The binder covers a patch of a DUF3052 family protein from Gryllotalpicola where two helices lie beside short stretches of strand and a long loop near the end of the chain. The patch mixes exposed hydrophobic side chains and open backbone with charges of both signs.

The target sequence: MADTVAEHLQVKKGESIAIVGATAEQRALLLPLPEGSTEASVADADAVFAFSPDLDQLHRDLADLLPQLVNTRVVWLGYLKGGKGPLNRDIIARAVLEHGWRAIGNRPLNDEWSAVRVRPLKNDEDPLALRP

The starting design, a 92-residue minibinder: SEEEEIAAILEGYSDEEKRIILFVAVYRAYRANGATKQEAYRAHANGQYVKYMKYYVRRYLRRHKKRLKKKKKKDEDEDEDEDEDEDEDEDQ

Modelled complex:
Amino acid sequence: MADTVAEHLQVKKGESIAIVGATAEQRALLLPLPEGSTEASVADADAVFAFSPDLDQLHRDLADLLPQLVNTRVVWLGYLKGGKGPLNRDIIARAVLEHGWRAIGNRPLNDEWSAVRVRPLKNDEDPLALRP
Amino acid sequence: SEEEEIAAILEGYSDEEKRIILFVAVYRAYRANGATKQEAYRAHANGQYVKYMKYYVRRYLRRHKKRLKKKKKKDEDEDEDEDEDEDEDEDQ
Repeated sequence: MADTVAEHLQVKKGESIAIVGATAEQRALLLPLPEGSTEASVADADAVFAFSPDLDQLHRDLADLLPQLVNTRVVWLGYLKGGKGPLNRDIIARAVLEHGWRAIGNRPLNDEWSAVRVRPLKNDEDPLALRP
Repeated sequence: SEEEEIAAILEGYSDEEKRIILFVAVYRAYRANGATKQEAYRAHANGQYVKYMKYYVRRYLRRHKKRLKKKKKKDEDEDEDEDEDEDEDEDQ
């Protein structure tokens, strides 16, 4: 029973997945998909994995994507770890707060890439207090 | 104008903080008027202005400052105050 990368990131077998904004290298981080999983559109997928190349594009991507994802079960935002790229866990966590979402987890995709799990803010959460 | 009043209330916050505060005001105003979550998020993404936006900005900031005061008090804090955060609205 070997879990795929997506299953390690809480995607279940058979769930549909959308991979958005990814280069071929970034897409490959998530392959093979879990048993029975297929790719679907962003609006229909159970799980979404998104990649943005920098902070300005991240904000544009979040404004476009997040309103479509308010009921999506699992959402991950990938980044190059170790300070090697322009995004990191804390930058992503701050960015999503401006869009009404918050970070709730962080997991490696491999030795070089990680992802932040995000979800909509709840009414009892204070986004100014949640900034890392 | 209401826009000028809101700008004055937000003076001293960074641009990032202002964007966060204004999201909350728009979202909560739409949800209070019956909008779905998706509709409320779209209203913010579209830059839509809401009636009584000053009220929602002040309400959020009052609750935020109240939470900060509770975190700073060590001794006689009221332990839990989720009830104040969820249902207290109104006011008065």

Every structure and verdict here is a computer model's reading of the interface, and none comes from an experiment.

The binder's second helix lies along the target's Arg94 to Gly100 stretch and against its Pro127, Leu128 and Arg131. The third helix reaches the target's Pro67 and Val70, and the fourth sits by the target's Asp126. Each round makes one or more substitutions in the binder and compares the result with the incumbent, the best design so far.

## Round 1: Across three helices

The substitutions are Arg19 to Pro, Phe23 to Leu, Ala45 to Glu and Tyr60 to His. Arg19 forms a salt bridge with the target's Glu98, Phe23 rests on its His99 and Gly100, and Ala45 grazes its Ala63 and Pro67. Tyr60 lies along the target's Asp126 to Leu128 segment and hydrogen-bonds to it.

The variant comes out far behind in the prediction and cannot be placed reliably on the target. Proline inside a helix is a natural suspect, but two aromatic contacts are altered along with it.

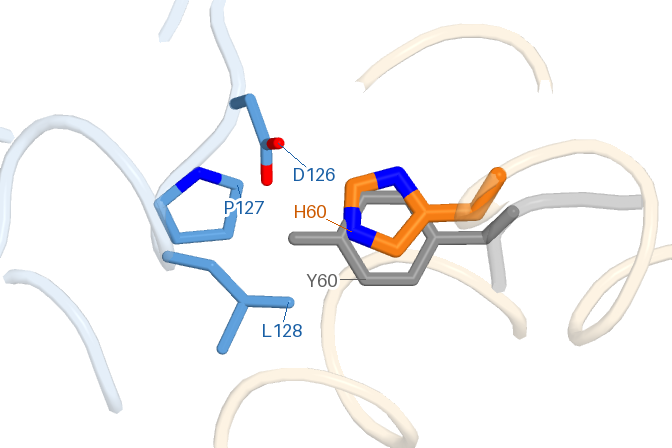
Tyr60 to His beside the target's Asp126, Pro127 and Leu128, with the old side chain gray, the new one orange and target residues blue. Only one of the repeated predictions is pictured each time, with dashes for its possible hydrogen bonds; only those that persist from model to model count as bonds in the text.

## Round 2: Position 68

Leu68, a fourth-helix residue with no lasting target contact, changes to Met. The prediction is about level, and the starting design stays. Methionine only brushes the target's Asp126 and Ala129, probably too lightly to matter.

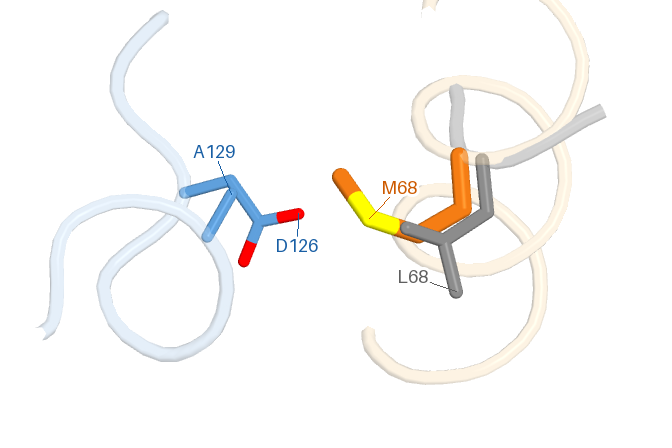
Leu68 to Met near the target's Asp126 and Ala129.

## Round 3: Charged and polar contacts

This round combines Glu16 to Arg, Glu17 to Asp, Gln38 to His and Arg67 to Met. Glu16 pairs with the target's Arg94 while lying against its like-charged Glu98. Glu17 touches the target's Leu128 and pairs with its Arg131. Gln38 skims the target's Pro67, Gln68 and Val70, and Arg67 bonds to its Asp126 and Asp124 backbone.

The result is expected to be a much weaker binder. It settles differently, with Arg16 paired to the target's Glu98 and His38 bonded to its Pro67 backbone. Those gains may not cover the lost salt bridges to the target's Arg94 and Asp126.

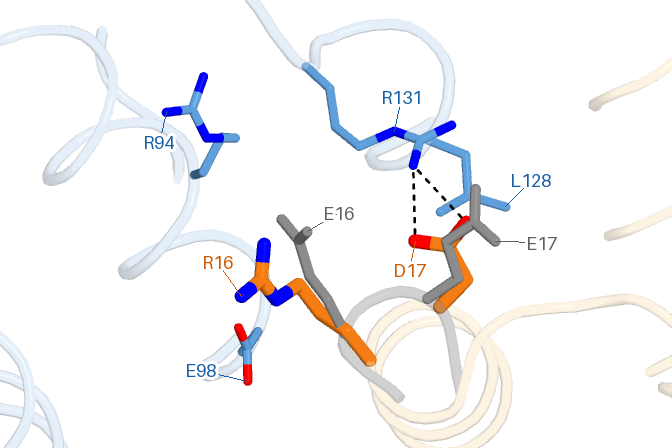
Glu16 to Arg and Glu17 to Asp, with the target's Arg94, Glu98, Leu128 and Arg131.

## Round 4: Aromatics and arginines

Arg19 to Asp, Phe23 to Leu, Tyr41 to Phe and Arg67 to Tyr arrive together. The arginines pair with the target's Glu98 and Asp126, respectively, and Phe23 covers its His99 and Gly100. Tyr41 nestles among the target's Pro67, Val70, Gly100 and Trp101, hydrogen-bonding to the glycine's backbone.

This design is far inferior by the score. It adopts another binding arrangement, in which none of the new residues holds a contact. Losing the tyrosine hydroxyl and both positive charges could each contribute.

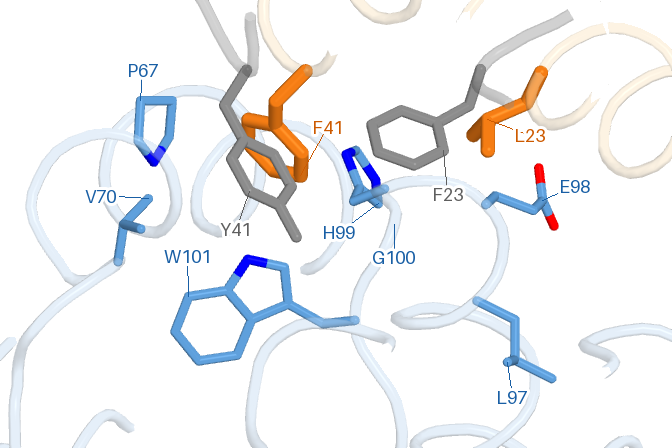
Tyr41 to Phe and Phe23 to Leu, with target residues including Pro67, Val70, His99, Gly100 and Trp101.

## Round 5: Position 27

Tyr27, on the second helix, just reaches the target's Asn123. The substitution is Tyr27 to Val.

It comes out ahead in the prediction, and the variant becomes the incumbent. Valine makes no stable contact itself, but the binder repositions and its Gln38 gains a hydrogen bond to the target's Pro67 backbone. Removing a bulky, little-used ring may let the helices seat better.

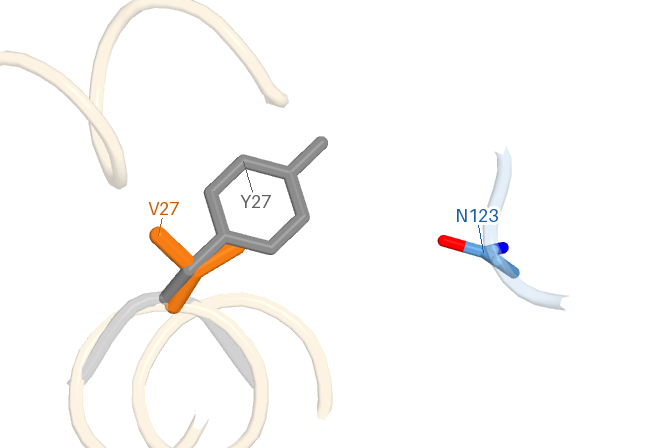
Tyr27 to Val near the target's Asn123.

## Round 6: The acidic tail

Asp91 to Ala removes a charge from the binder's tail, clear of the target. The predicted result is essentially unchanged, so the incumbent stays. Alanine finds no partner either.

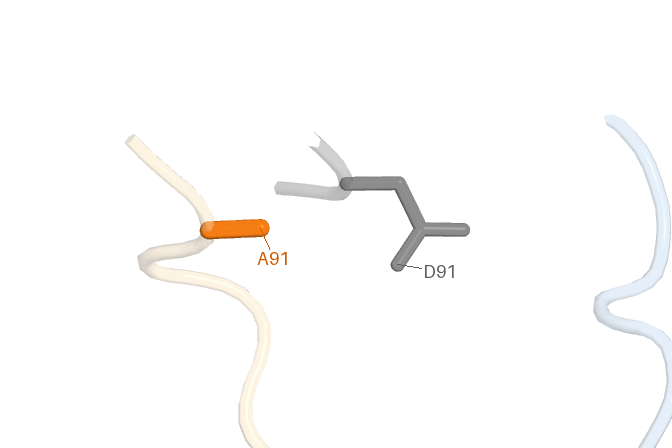
Asp91 to Ala, with the old binder laid onto the new pose and no target residue close enough to draw.

## Round 7: Around the third and fourth helices

The substitutions are His44 to Phe, Val50 to Gly, Met53 to Gly and Leu68 to Glu. His44 lightly touches the target's Glu98, while the others have no regular partner.

The set is expected to hurt. The binder moves, and although its Glu16 picks up the target's Arg131, the new Glu68 sits near the target's Asp126. That repulsion could be costly, as could the flexibility of two glycines, one within a helix.

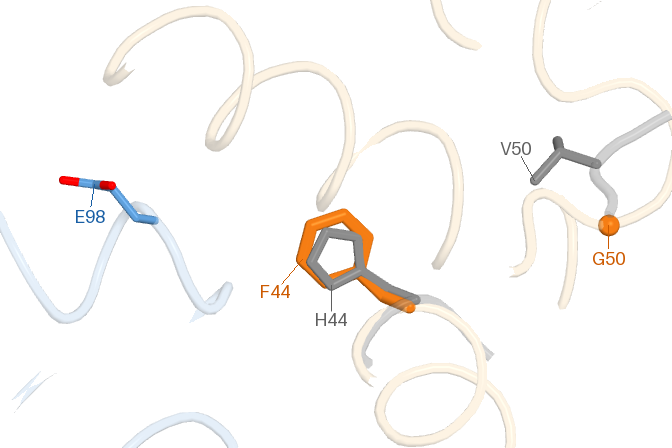
His44 to Phe and Val50 to Gly, with the target's Glu98.

## Round 8: Position 20

Ile20 to Met alters a second-helix residue wedged among the target's Leu97, Glu98, Pro127 and Leu128. The two designs score about alike, and isoleucine stays.

Methionine keeps those neighbors and reaches the target's Arg131. The binder's Tyr41 gains contact with the target's Pro120, while its Tyr60 loses a hydrogen bond to the target's Leu128 backbone, so the changes may cancel.

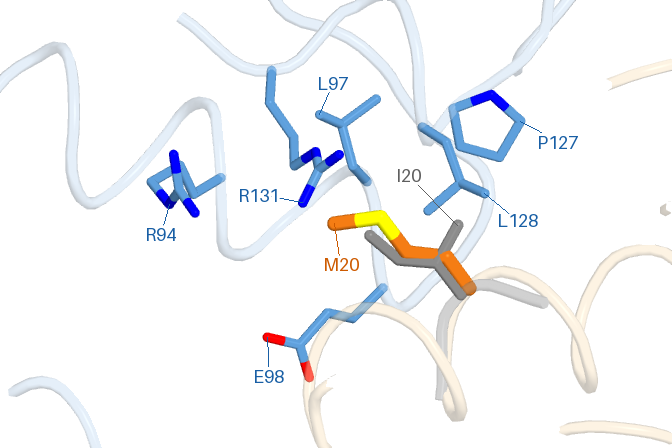
Ile20 to Met among the target's Arg94, Leu97, Glu98, Pro127, Leu128 and Arg131.

## Round 9: Along the target's long loop

Ile20 to Tyr comes with Arg28 to Gln, His64 to Leu and Asp87 to Val. Ile20 fills the hollow beside the target's Leu97 and Pro127. Arg28 hydrogen-bonds to the target's Asn123 backbone and His64 to its Asp126, while Asp87 is free in the tail.

The variant is a far poorer predicted binder, with no trustworthy placement. Tyrosine may be too large for the hollow, though the disrupted hydrogen bonds are also candidates.

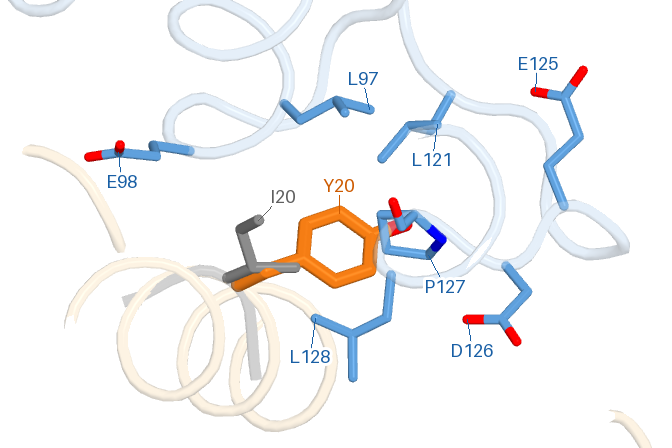
Ile20 to Tyr, with the variant laid onto the earlier design's pose near the target's Leu97, Glu98, Pro127 and Leu128.

## Round 10: Positions 27, 38, 44 and 65

This round makes Val27 to Arg, Gln38 to Lys, His44 to Phe and Lys65 to Ala. Gln38 touches the target's Val70 and bonds to its Pro67 backbone, and His44 grazes its Glu98. Val27 and Lys65 have no fixed contacts.

The combination is superior by the score, and all four substitutions pass into the new incumbent. Arg27 lies against the target's Leu121 and hydrogen-bonds to its backbone, while Lys38 rests on the target's Gln68 and Val70. The binder's Phe23 now also touches that leucine, and its Tyr41 bonds to the leucine's backbone. This gathering around the target's Leu121 plausibly explains the gain, but no single substitution can claim it.

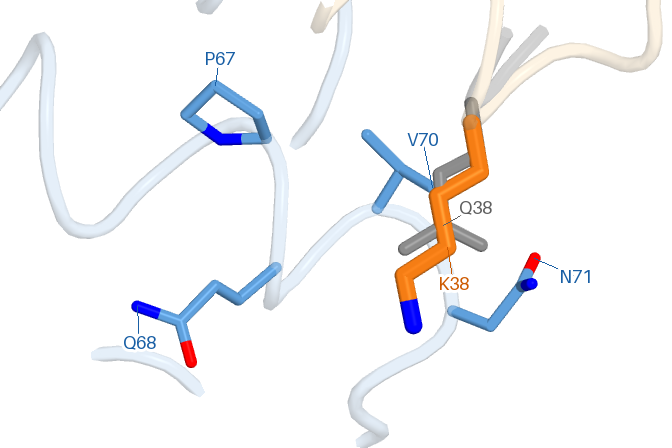
Gln38 to Lys beside the target's Pro67, Gln68, Val70 and Asn71.

## Round 11: The first helix

Ile6 to Val trims a side chain away from the interface. It is expected to make little difference, and is not kept. Valine stays clear of the target, and a new salt bridge from the binder's Glu16 to the target's Arg131 brings no evident benefit.

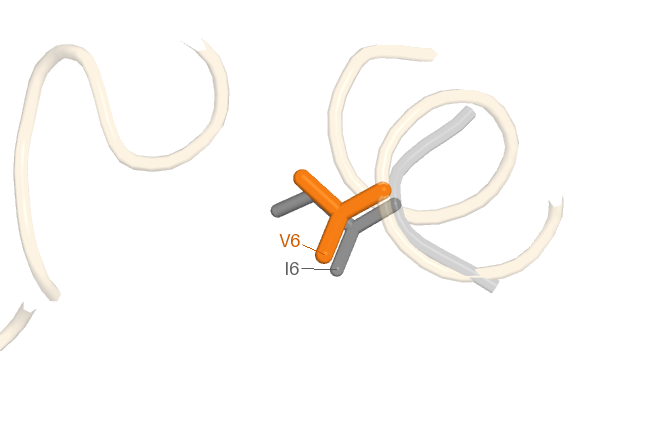
Ile6 to Val, with no target residue near enough to show.

## Round 12: Position 11

Glu11, in the loop after the first helix and without a target partner, changes to Ala. The prediction is roughly a tie, leaving the incumbent in place. Alanine is equally uninvolved, which probably explains the indifference.

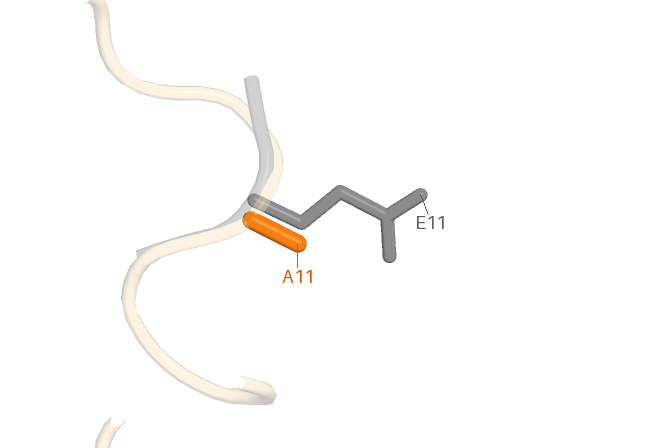
Glu11 to Ala, with no target residue within drawing range.

## Round 13: Four charged side chains

The substitutions are Glu16 to Tyr, Glu17 to Asp, Arg27 to Gly and Lys38 to Asp. The glutamates pair with the target's Arg94 and Arg131, respectively. Arg27 holds the target's Leu121, and Lys38 leans on its Gln68 and Val70.

The design falls far behind in the prediction. Tyr16 bonds to the target's Arg94 backbone, but Gly27 loses touch and Asp38 scarcely reaches. As the binder shifts, its Tyr41 lets go of the target's Gly100. Shortening several side chains probably loosens that side of the interface.

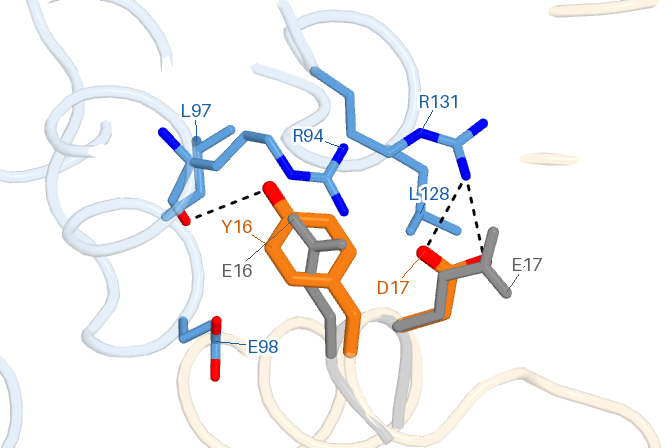
Glu16 to Tyr and Glu17 to Asp, with the target's Arg94, Leu97, Glu98, Leu128 and Arg131.

## Round 14: Position 23

Phe23 to Tyr adds a hydroxyl to the ring that sits against the target's His99, Gly100 and Leu121. This is expected to hurt badly.

Of those neighbors, tyrosine keeps only the glycine. The binder is displaced, its Arg27 no longer lies against the target's Leu121, and its Lys38 leaves the target's Gln68 and Val70. The site seems to have little tolerance for a polar tip.

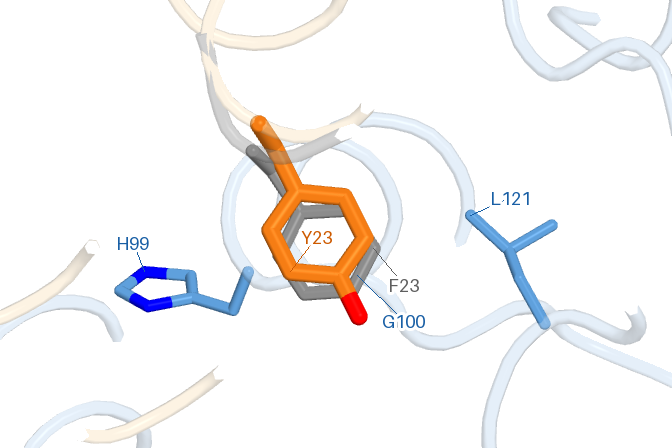
Phe23 to Tyr beside the target's His99, Gly100 and Leu121.

## Round 15: Position 20 again

Ile20 to Met is tried on the current incumbent, where isoleucine touches the target's Leu97, Glu98, Pro127, Leu128 and Arg131. This time the variant is a poorer predicted binder.

Methionine keeps the same neighbors, and the binder's Arg27 even gains a hydrogen bond to the target's Lys122 backbone, so the contacts do not explain the drop. A substitution that is neutral in one design can carry a cost in another.

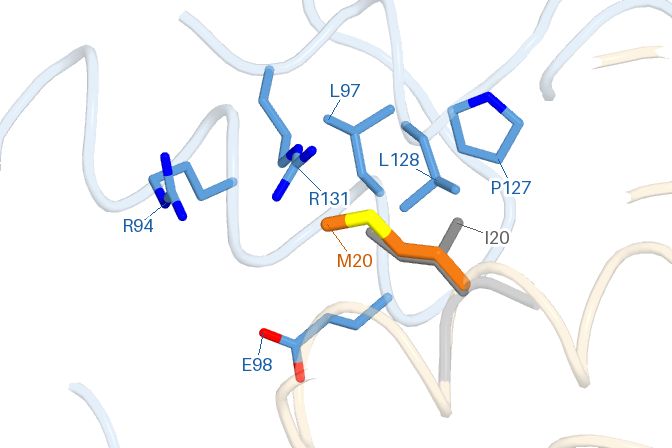
Ile20 to Met, surrounded by the target's Arg94, Leu97, Glu98, Pro127, Leu128 and Arg131.

## Round 16: Position 23 again

Phe23 to Lys puts a flexible, charged chain where the ring meets the target's His99, Gly100 and Leu121. The variant is expected to be a far weaker binder, and no dependable complex emerges. As with tyrosine, a polar end group probably suits this spot poorly, and lysine also gives up the flat ring.

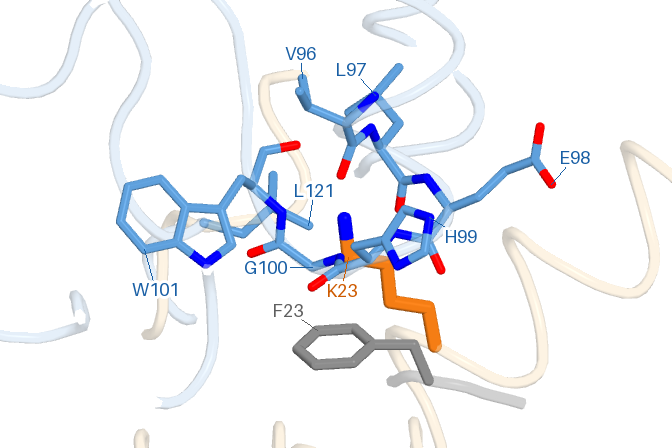
Phe23 to Lys, with the variant laid onto the earlier design's pose near target residues including His99, Gly100 and Leu121.

## Round 17: Second helix and tail

Glu16 to Asp and Arg27 to Leu accompany Glu88 to Asp and Glu90 to Lys. Glu16 pairs with the target's Arg94 and Arg27 bonds to its Leu121 backbone, while the two tail residues are unattached.

By the score, the result is much inferior. In a shifted complex, Asp16 trades the target's Arg94 for its Arg131 and remains near its Glu98. Leu27 only skims the target's Asn123. The two helix substitutions are the likelier causes, since the tail residues still touch nothing.

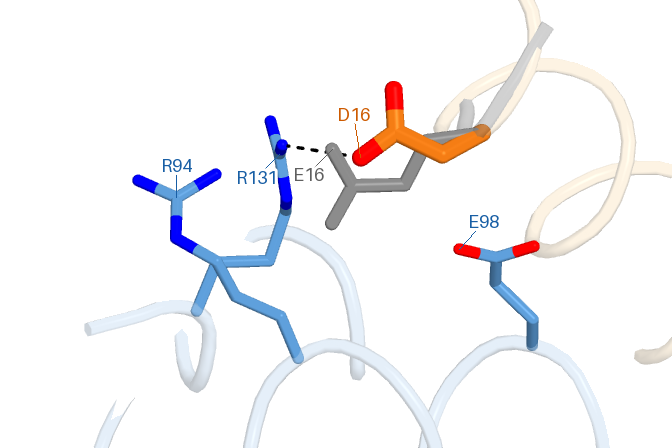
Glu16 to Asp with the target's Arg94, Glu98 and Arg131.

## Round 18: Second and third helices

This round brings Glu17 to Arg, Arg27 to Gln, Lys38 to Trp and Tyr41 to Leu. Glu17 pairs with the target's Arg131, Arg27 holds its Leu121, and Lys38 meets its Gln68 and Val70. Tyr41 bonds to the target's Gly100 and Leu121 backbones.

The variant trails by a wide margin in the prediction, and its position is uncertain. Leucine cannot make tyrosine's hydrogen bonds, and Arg17 would face another arginine, but their effects cannot be separated.

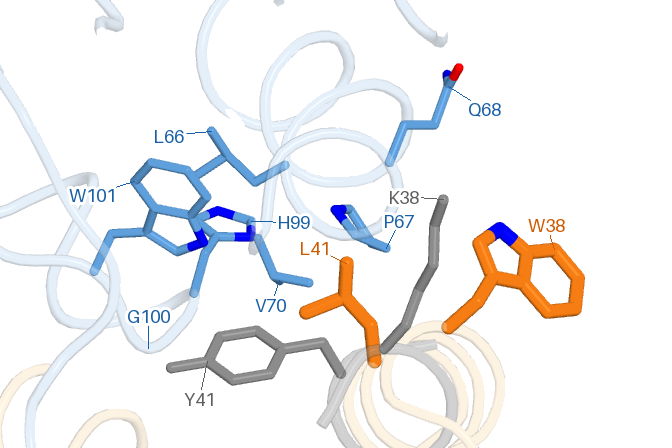
Tyr41 to Leu and Lys38 to Trp, with the variant laid onto the earlier design's pose near target residues including Pro67, Gln68, Val70 and Gly100.

## Round 19: Positions 17, 24, 42 and 45

The substitutions are Glu17 to Asp, Val24 to Thr, Arg42 to Glu and Ala45 to Ser. Glu17 lies against the target's Leu128 and Arg131, Val24 against its Pro127, and Arg42 against its Pro67. Ala45 brushes the target's Ala63 and Pro67.

Together they are expected to hurt considerably. Asp17 keeps the salt bridge but packs less, and Thr24 and Glu42 hardly reach their prolines. The binder slides, taking Phe23 and Arg27 out of their packing with the target's Leu121. Several small losses of fit may add up.

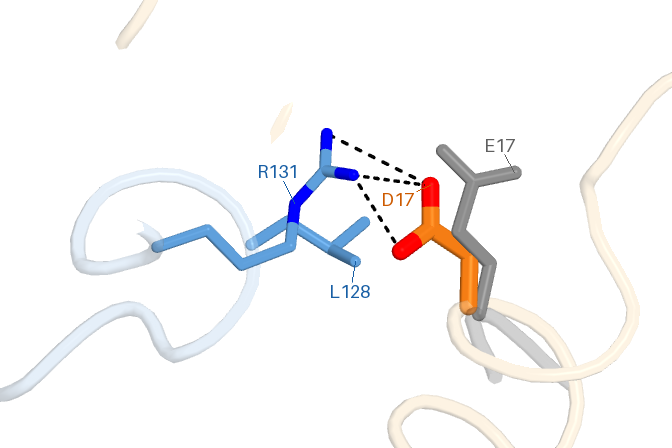
Glu17 to Asp beside the target's Leu128 and Arg131.

## What this target wants

The best design is the incumbent from round 10: SEEEEIAAILEGYSDEEKRIILFVAVRRAYRANGATKKEAYRAFANGQYVKYMKYYVRRYLRRHAKRLKKKKKKDEDEDEDEDEDEDEDEDQ

It differs from the start by Tyr27 to Arg (by way of Val), Gln38 to Lys, His44 to Phe and Lys65 to Ala. It comes out far ahead of the start in the prediction, with a confidently modelled interface.

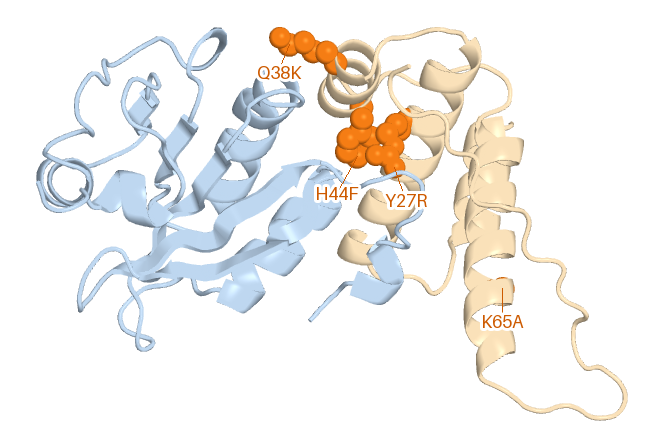
The final complex, with the target pale blue, the binder pale orange and side chains that differ from the start as orange spheres.

The predictions favor a hydrophobic center on the binder's second helix. Phe23, against the target's His99, Gly100 and Leu121, has the clearest evidence, since tyrosine and lysine each cost a great deal on their own. Isoleucine suits position 20, where methionine at best ties, and Ile21 and Val24 extend the packing to the target's Leu128 and Pro127.

Around that center, the predictions favor side chains that can both pack and hydrogen-bond. Arg27 and Tyr41 engage the target's backbone at Leu121, with Tyr41 also bonding to its Gly100. Tyr60 and His64 hold the target's Asp126, and the long chains of Lys37, Lys38 and Arg42 cover its Pro67 to Val70 stretch. Glu16, Glu17 and Arg19 complement the target's Arg94, Arg131 and Glu98, respectively. Support for these positions comes from contacts and grouped substitutions, so it is less direct.

The predictions argue against polar groups at position 23 and, more tentatively, against shortening or reversing the charged contacts, removing Tyr41's hydroxyl, or putting proline or glycine into the helices. Single substitutions away from the interface, at binder positions 6, 11 and 91, leave the predicted binding about where it was.